The target was a TraR/DksA family transcriptional regulator from Aeromicrobium terrae.

Target sequence: MTTLDTEEKWSDEELSSIREGLSDMAATLRAELVGVDADMTAVLGDQCNDDIDWADKQVGLITDTFRADNTRAVLEQTEHVIDRLDAGLYGICEQCGRTIPRARMQAFPRATCCIGCLS

Starting minibinder: SPDEFHRVVETSPRFRVVLAGARAEDEPGRYYLDLEVTDARGSVFQYPQDSPEPLPDLFDRAEEDIARFFRRSAVARRLIREAREELERFFEEQ

Structure prediction before any mutation:
């Protein structure tokens, strides 16, 4: 019956494997955010009487904030694609509604849009 | 798709770089770029692209951001430059 599905739908087995990988990635990203927050807390807790030490700490805080922001964005994207997968929408572009090429999903499992529909 | 370039480049055990690029059809000389870099610890940098730009601008910003994200980024930046050369050749052959 579904043998005539030429749109290359993902099998239940493939979706289960993809979901497991995405869940593992989300767990890794959550752990990284905890570590970044701990590093930032340690920097803020240090006492410094030297202007040079203070300047180094300010650079460290800016770098950690950048890493945290990017990591948080990747985590949010990962959680979003898991929600779409659970809703039966994995591999469907949320901007245009067309099927995202399989090669793109294999390279970027978190993708929810076609490359020309990037948001 | 013949309109999209895809490249996965990695060194064991340090970095995996995944890059995809496509021409912006109505904007000559501008491209969409999707870029992800993962290190051996599982840290993931994703390039925040939301509009098409010329390739030099995209890759200069990507290398700068990767250097800010990873304490030691020289290998990752080299892999990105190699992938850029492949991407440029791909679109020149189109």
């Amino acid at each position: 019956m579904t043998t005539l599905d030429t749109e290359e739908k993902w099998s239940d087995e493939e979706l289960s494997s993809i979901r497991e990988g995405l869940s593992d990635m989300a767990a890794t990203l959550r752990a990284e955010l905890v570590g970044v927050d701990a590093d930032m807390t340690a920097v803020l807790g240090d006492q410094c009487n030297d202007d040079i030490d203070w300047a180094d700490k300010q650079v460290g805080l800016i770098t950690d904030t950048f890493r945290a922001d990017n990591t948080r964005a990747v985590l949010e994207q990962t959680e979003h694609v898991i929600d779409r997968l659970d809703a039966g929408l994995y591999g469907i572009c949320e901007q245009c509604g067309r099927t995202i090429p399989r090669a793109r999903m294999q390279a970027f499992p978190r993708a929810t849009c076609c490359i020309g529909c990037l948001s | 798709s013949p309109d999209e370039f895809h490249r996965v480049v990695e060194t064991s055990p340090r970095f995996r770089v995944v890059l995809a690029g496509a021409r912006a059809e109505d904007e000559p000389g501008r491209y969409y770029l999707d870029l992800e870099v993962t290190d051996a610890r599982g840290s993931v940098f994703q390039y925040p692209q939301d509009s098409p730009e010329p390739l030099p601008d995209l890759f200069d910003r990507a290398e700068e951001d990767i250097a800010r994200f990873f304490r030691r980024s020289a290998v990752a930046r080299r892999l990105i430059r190699e992938a850029r050369e492949e991407l440029e050749r791909f679109f020149e052959e189109q």

All structures and binding outcomes here were predicted by computation, and none was measured.

## Mutant 1

Changing Y to K at position 32, E to R at 36 and F to N at 69 was predicted to hurt binding badly. The mutant could not be placed reliably on the target. In the parent, the starting design, Y32 lay against target I115 and G116, E36 formed a salt bridge with target R110, and helical F69 covered target F66, R67 and N70. Losing aromatic surface and setting arginine against arginine could both have contributed.

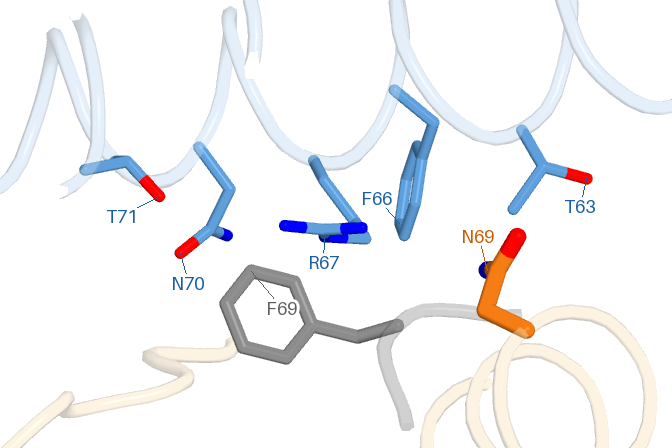
F to N at 69, overlaid on the parent's pose near target F66, R67 and N70, with the old side chain gray, the new orange and target residues blue. The close-ups each come from a single predicted structure, whose polar contacts are dashed; the discussion ignores those that don't recur across predictions.

## Mutant 2

E to R at position 4, D to N at 34, E to R at 36 and F to V at 69 gave a large predicted affinity loss. The binding geometry was again uncertain. The edits removed the acids that had paired with target R104 and R110, suggesting that this basic patch needed negative partners, though the other edits confounded that reading.

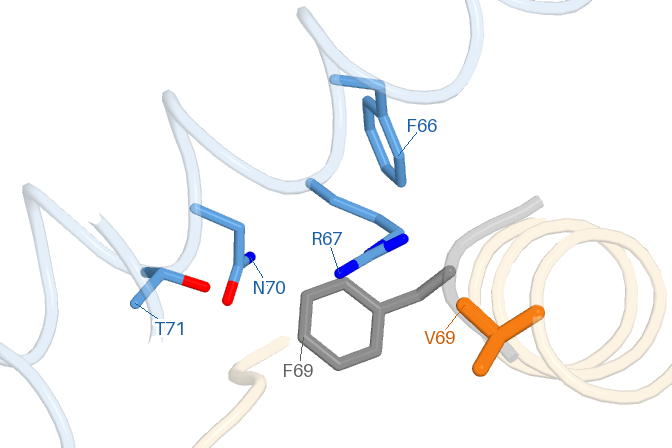
F to V at 69, overlaid on the parent's pose near target F66, R67 and N70.

## Mutant 3

Following E to L at position 4, Y to F at 32 and Q to L at 46, predicted affinity fell far below the parent's. No dependable complex emerged. Binder Q46, on the fourth strand, had hydrogen-bonded to target Q77 and R110, which a leucine side chain cannot do.

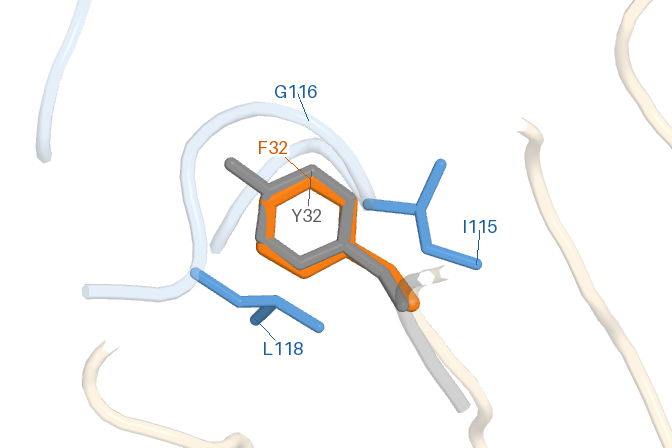
Y to F at 32, with target I115, G116 and L118.

## Mutant 4

Introducing E to T at position 4, L to M at 19 and F to Y at 45 left predicted affinity about unchanged. Binder T4 only grazed target I115, and Y45 kept target N70 but lost F66. Binder Q49 gained contact with target L118, and binder R71 a salt bridge with target D64, perhaps in compensation. The parent was kept.

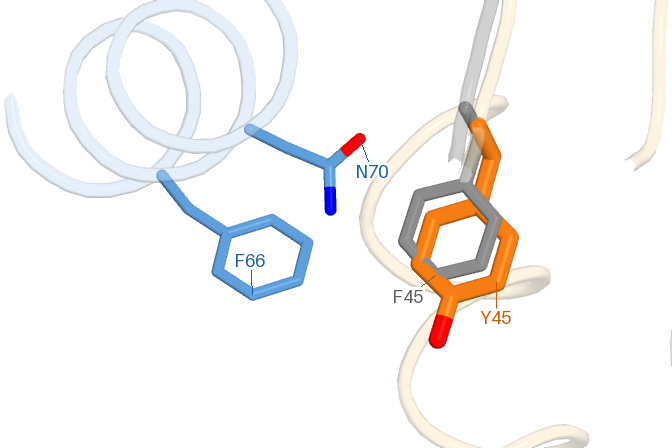
F to Y at 45, with target F66 and N70.

## Mutant 5

With H to L at position 6, D to N at 50 and E to K at 63, the binder ended up binding much worse in the prediction. On the first strand, H6 had rested against target R104, whereas L6 met target A103, A107 and F108. New hydrophobic contact was thus no guarantee of improvement. Binder positions 50 and 63 had little or no contact, although both edits removed negative charge.

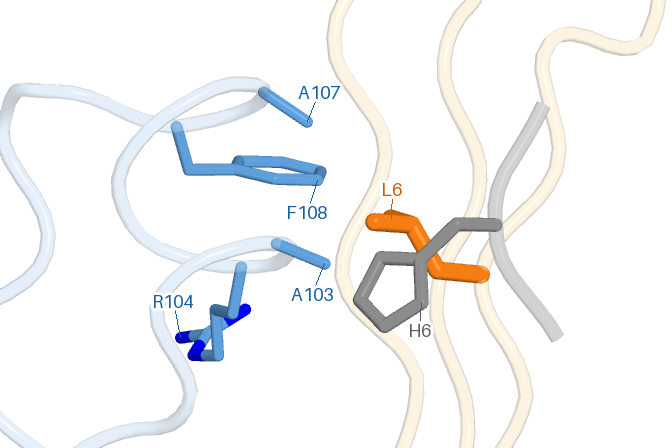
H to L at 6, with target A103, R104, A107 and F108.

## Mutant 6

E to D at position 4, Y to F at 32, R to H at 41 and G to D at 42 were expected to weaken the complex. Binder F32 still lay against target I115 and G116, so those contacts did not require the hydroxyl. The shorter D4 lost target I115, H41 made no lasting contact, and D42 met target T28, possibly bringing its charge uncomfortably near target E32.

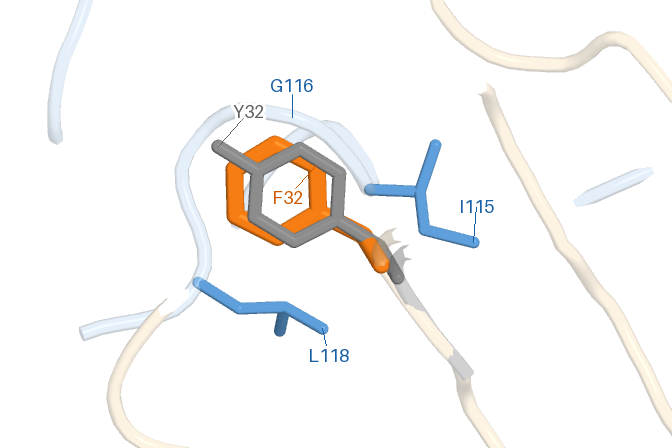
Y to F at 32, beside target I115 and G116.

## Mutant 7

Changing L to I at position 33, R to Q at 41 and G to H at 42 was predicted to hurt binding severely. The mutant had no trustworthy placement. Binder R41 and G42 had only skimmed the target around E32, so lost contacts explained little. Glycine may have allowed a backbone turn that histidine disfavored.

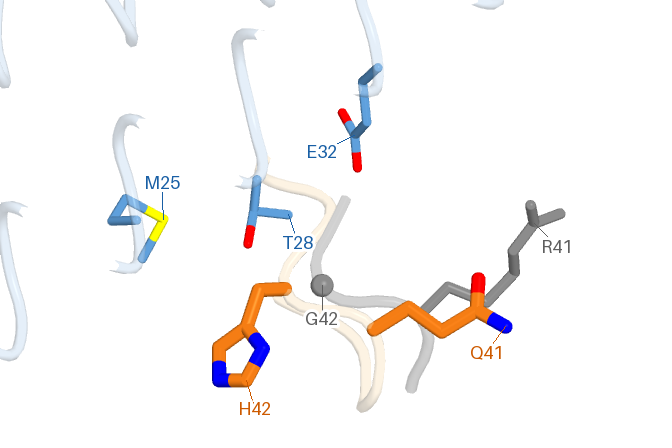
G to H at 42 and R to Q at 41, with target M25, T28 and E32.

## Mutant 8

H to Q at position 6, G to W at 21, V to K at 44 and F to D at 69 gave a steep predicted affinity loss. The complex could not be modelled with confidence. Binder V44 had nestled against target L29 and V74, and binder F69 against target F66. Charges probably suited neither nonpolar site, and tryptophan added bulk near target I115.

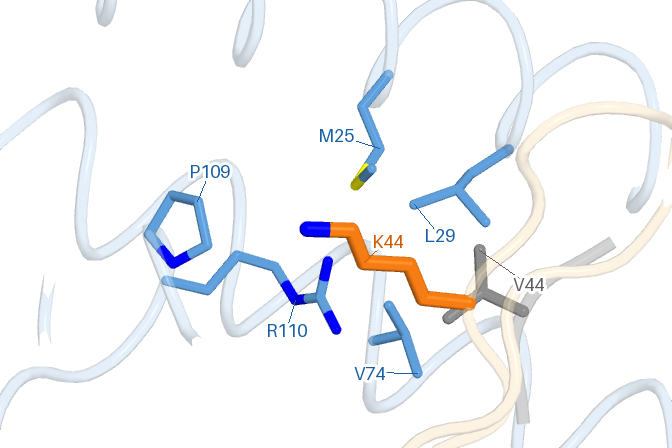
V to K at 44, overlaid on the parent's pose near target L29 and V74.

## Mutant 9

After Y to M at position 32, G to K at 42 and D to E at 50, predicted affinity decreased sharply. The binder's position was unresolved. Methionine removed the ring that had faced target I115 and G116, and binder G42 was again replaced. Either might have mattered.

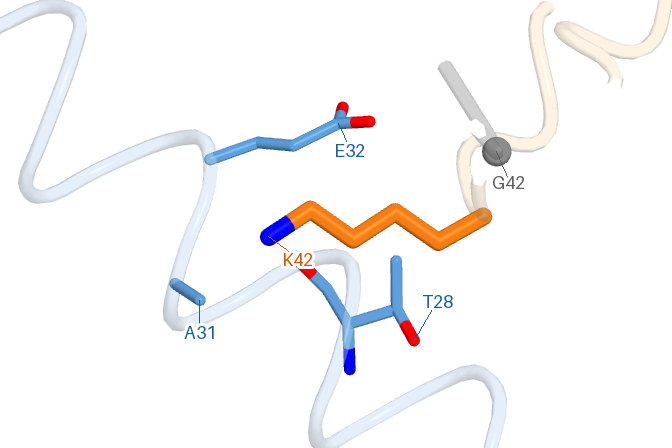
G to K at 42, overlaid on the parent's pose near target T28, A31 and E32.

## Mutant 10

Introducing L to G at position 33, F to Y at 45 and Q to Y at 49 greatly decreased predicted affinity. No reliable arrangement was found. Y45 had been tolerated in mutant 4, so suspicion fell on the other edits. Binder L33 had no stable target contact, but a glycine within its strand could have loosened the fold.

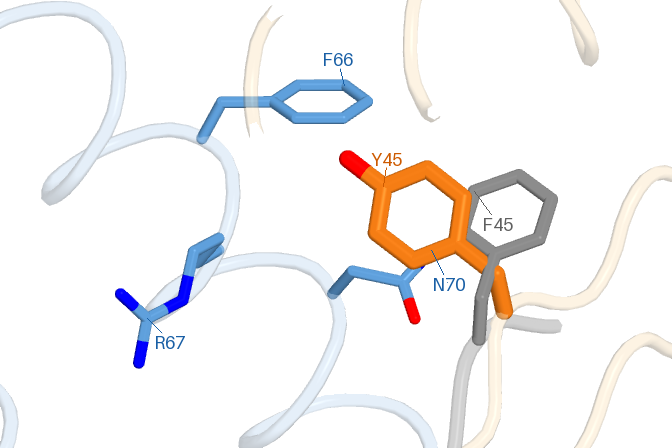
F to Y at 45, overlaid on the parent's pose near target F66, R67 and N70.

## Mutant 11

With A to G at position 20, F to L at 45 and Q to S at 46, the binder ended up binding better in the prediction. All three side chains shrank. G20 and L45 only brushed target F108 and F66, respectively, while S46 kept a backbone hydrogen bond to target N70 but lost the bonds to Q77 and R110. Binder H6 gained target A103 and I115, hinting that the sheet had settled differently, although binder R41 approached the like-charged target R67. This mutant became the parent.

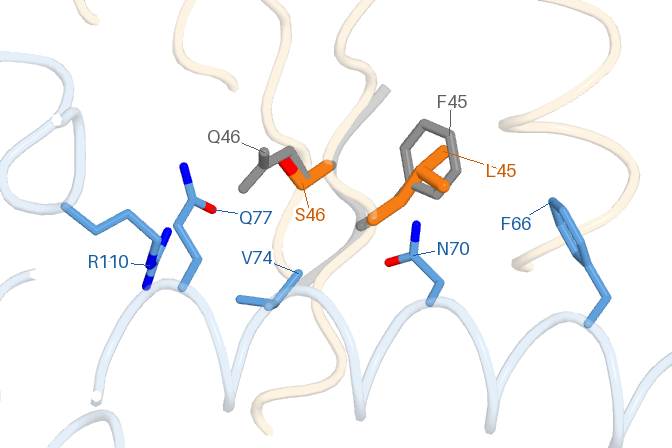
Q to S at 46 and F to L at 45, with target F66, N70, Q77 and R110.

## Mutant 12

R to N at position 41, V to I at 44 and F to S at 69 were expected to weaken the complex greatly. N41 removed the like-charge pairing with target R67, and I44 reached target M25 while keeping V74. However, S69 scarcely met target F66, and binder R68 lost that ring too. Weaker helix packing plausibly outweighed any benefit.

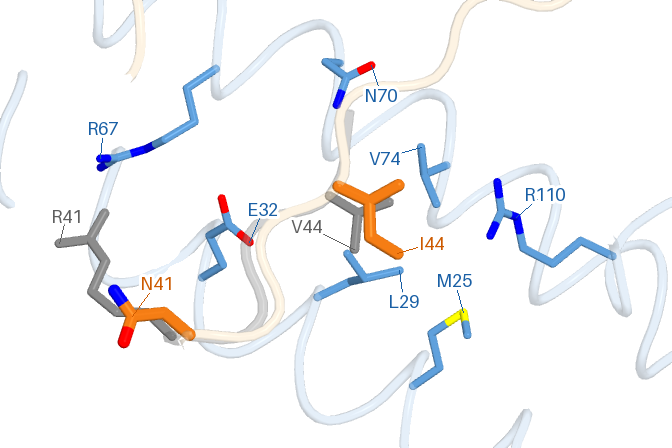
V to I at 44 and R to N at 41, with target M25, R67 and V74.

## Mutant 13

Changing V to L at position 18, R to Y at 68 and F to V at 69 was predicted to hurt binding. Binder L18 kept target F108 but lost A107. Y68 added target I62, while V69 held target F66 without reaching R67 or N70. Valine seemed too small to replace the ring.

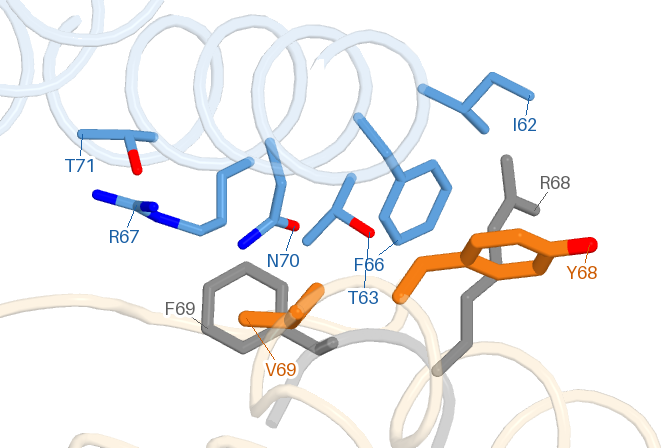
F to V at 69 and R to Y at 68, with target I62, F66, R67 and N70.

## Mutant 14

S to A at position 1, L to I at 33, Q to S at 49 and R to M at 68 gave a predicted affinity gain. Like arginine, M68 lay against target F66, but it offered an uncharged, flexible side chain that may have suited the ring. The other edited residues made only glancing contacts. Binder P48 gained target L118, while binder E4 lost target I115. No edit could be credited alone, and all four passed into the new parent.

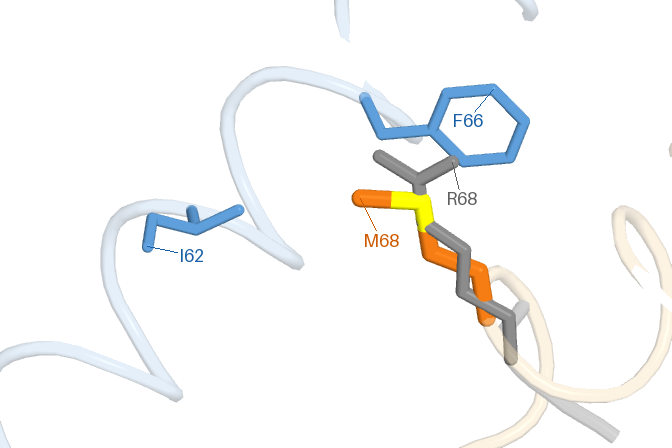
R to M at 68, with target I62 and F66.

## Mutant 15

Following G to N at position 21, D to E at 34 and L to M at 35, predicted affinity dropped far below the parent's. Binder E34 kept the salt bridge with target R104 but lost target L118. Farther away, binder S43 lost its hydrogen bond to target R67, and binder V44 left target V74. The longer acid may have shifted the sheet, though its companions could also have done so.

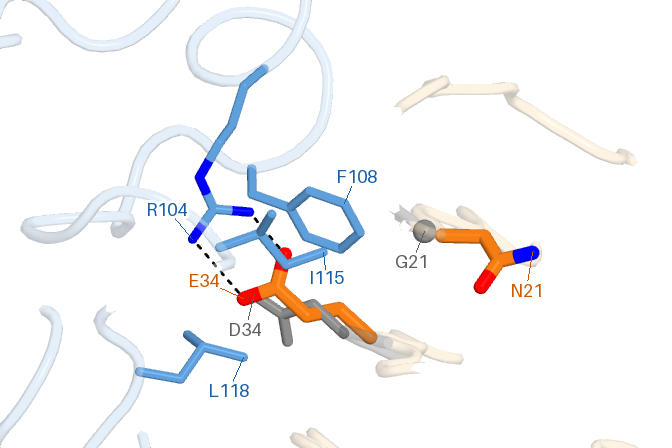
D to E at 34 and G to N at 21, with target R104, F108, I115 and L118.

## Mutant 16

Introducing H to G at position 6, S to Q at 46, S to Q at 49 and E to R at 82 greatly decreased predicted affinity. Binder Q46 regained its hydrogen bonds to target Q77 and R110. But G6 had no side chain to fill the site at target A103, R104 and I115, and binder D34 and P48 both lost target L118. Those losses probably outweighed the restored bonds.

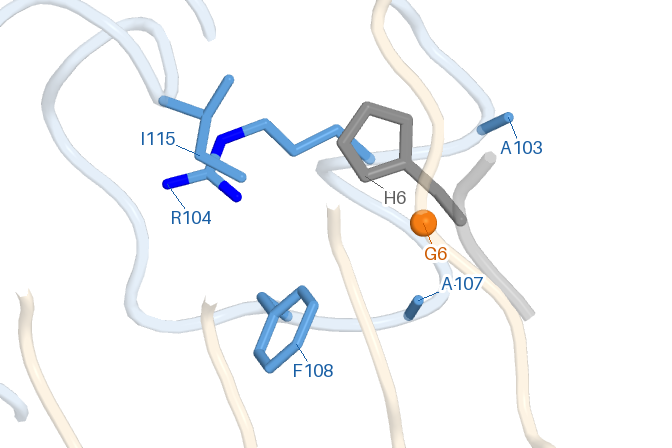
H to G at 6, with target A103, R104, A107, F108 and I115.

## What the predictions favored

The best design was mutant 14, which also carried the edits of mutant 11 and had a confidently modelled interface.

Final sequence: APDEFHRVVETSPRFRVVLGGARAEDEPGRYYIDLEVTDARGSVLSYPSDSPEPLPDLFDRAEEDIAMFFRRSAVARRLIREAREELERFFEEQ

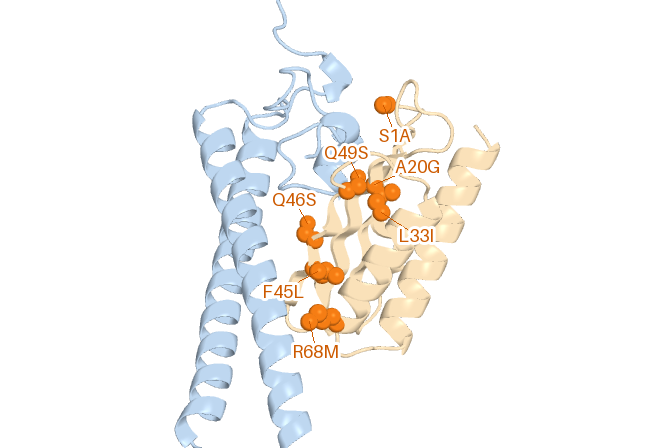
The final complex, with the target pale blue, the binder pale orange and side chains differing from the start as orange spheres.

The predictions favored a binder that covered two patches. On one, the sheet presented H6 to target A103, R104 and I115, a small hydrophobic V18 to target A107 and F108, and aromatic Y32 to target I115 and G116. The binder's acids D34 and E36 paired with target R104 and R110.

On the other, binder L45, M68 and F69 gathered nonpolar side chains around target F66, and binder V44 met target V74. Polar support came from binder S43, bonding to target E32 and R67, and binder R71, pairing with target D64. A small serine sufficed at binder position 46.

Because edits always came in groups, the cautions were inferences. The predictions argued against replacing the binder's H6, G42 or F69, enlarging G21, lengthening or neutralizing D34, reversing the charge of E36, or charging V44.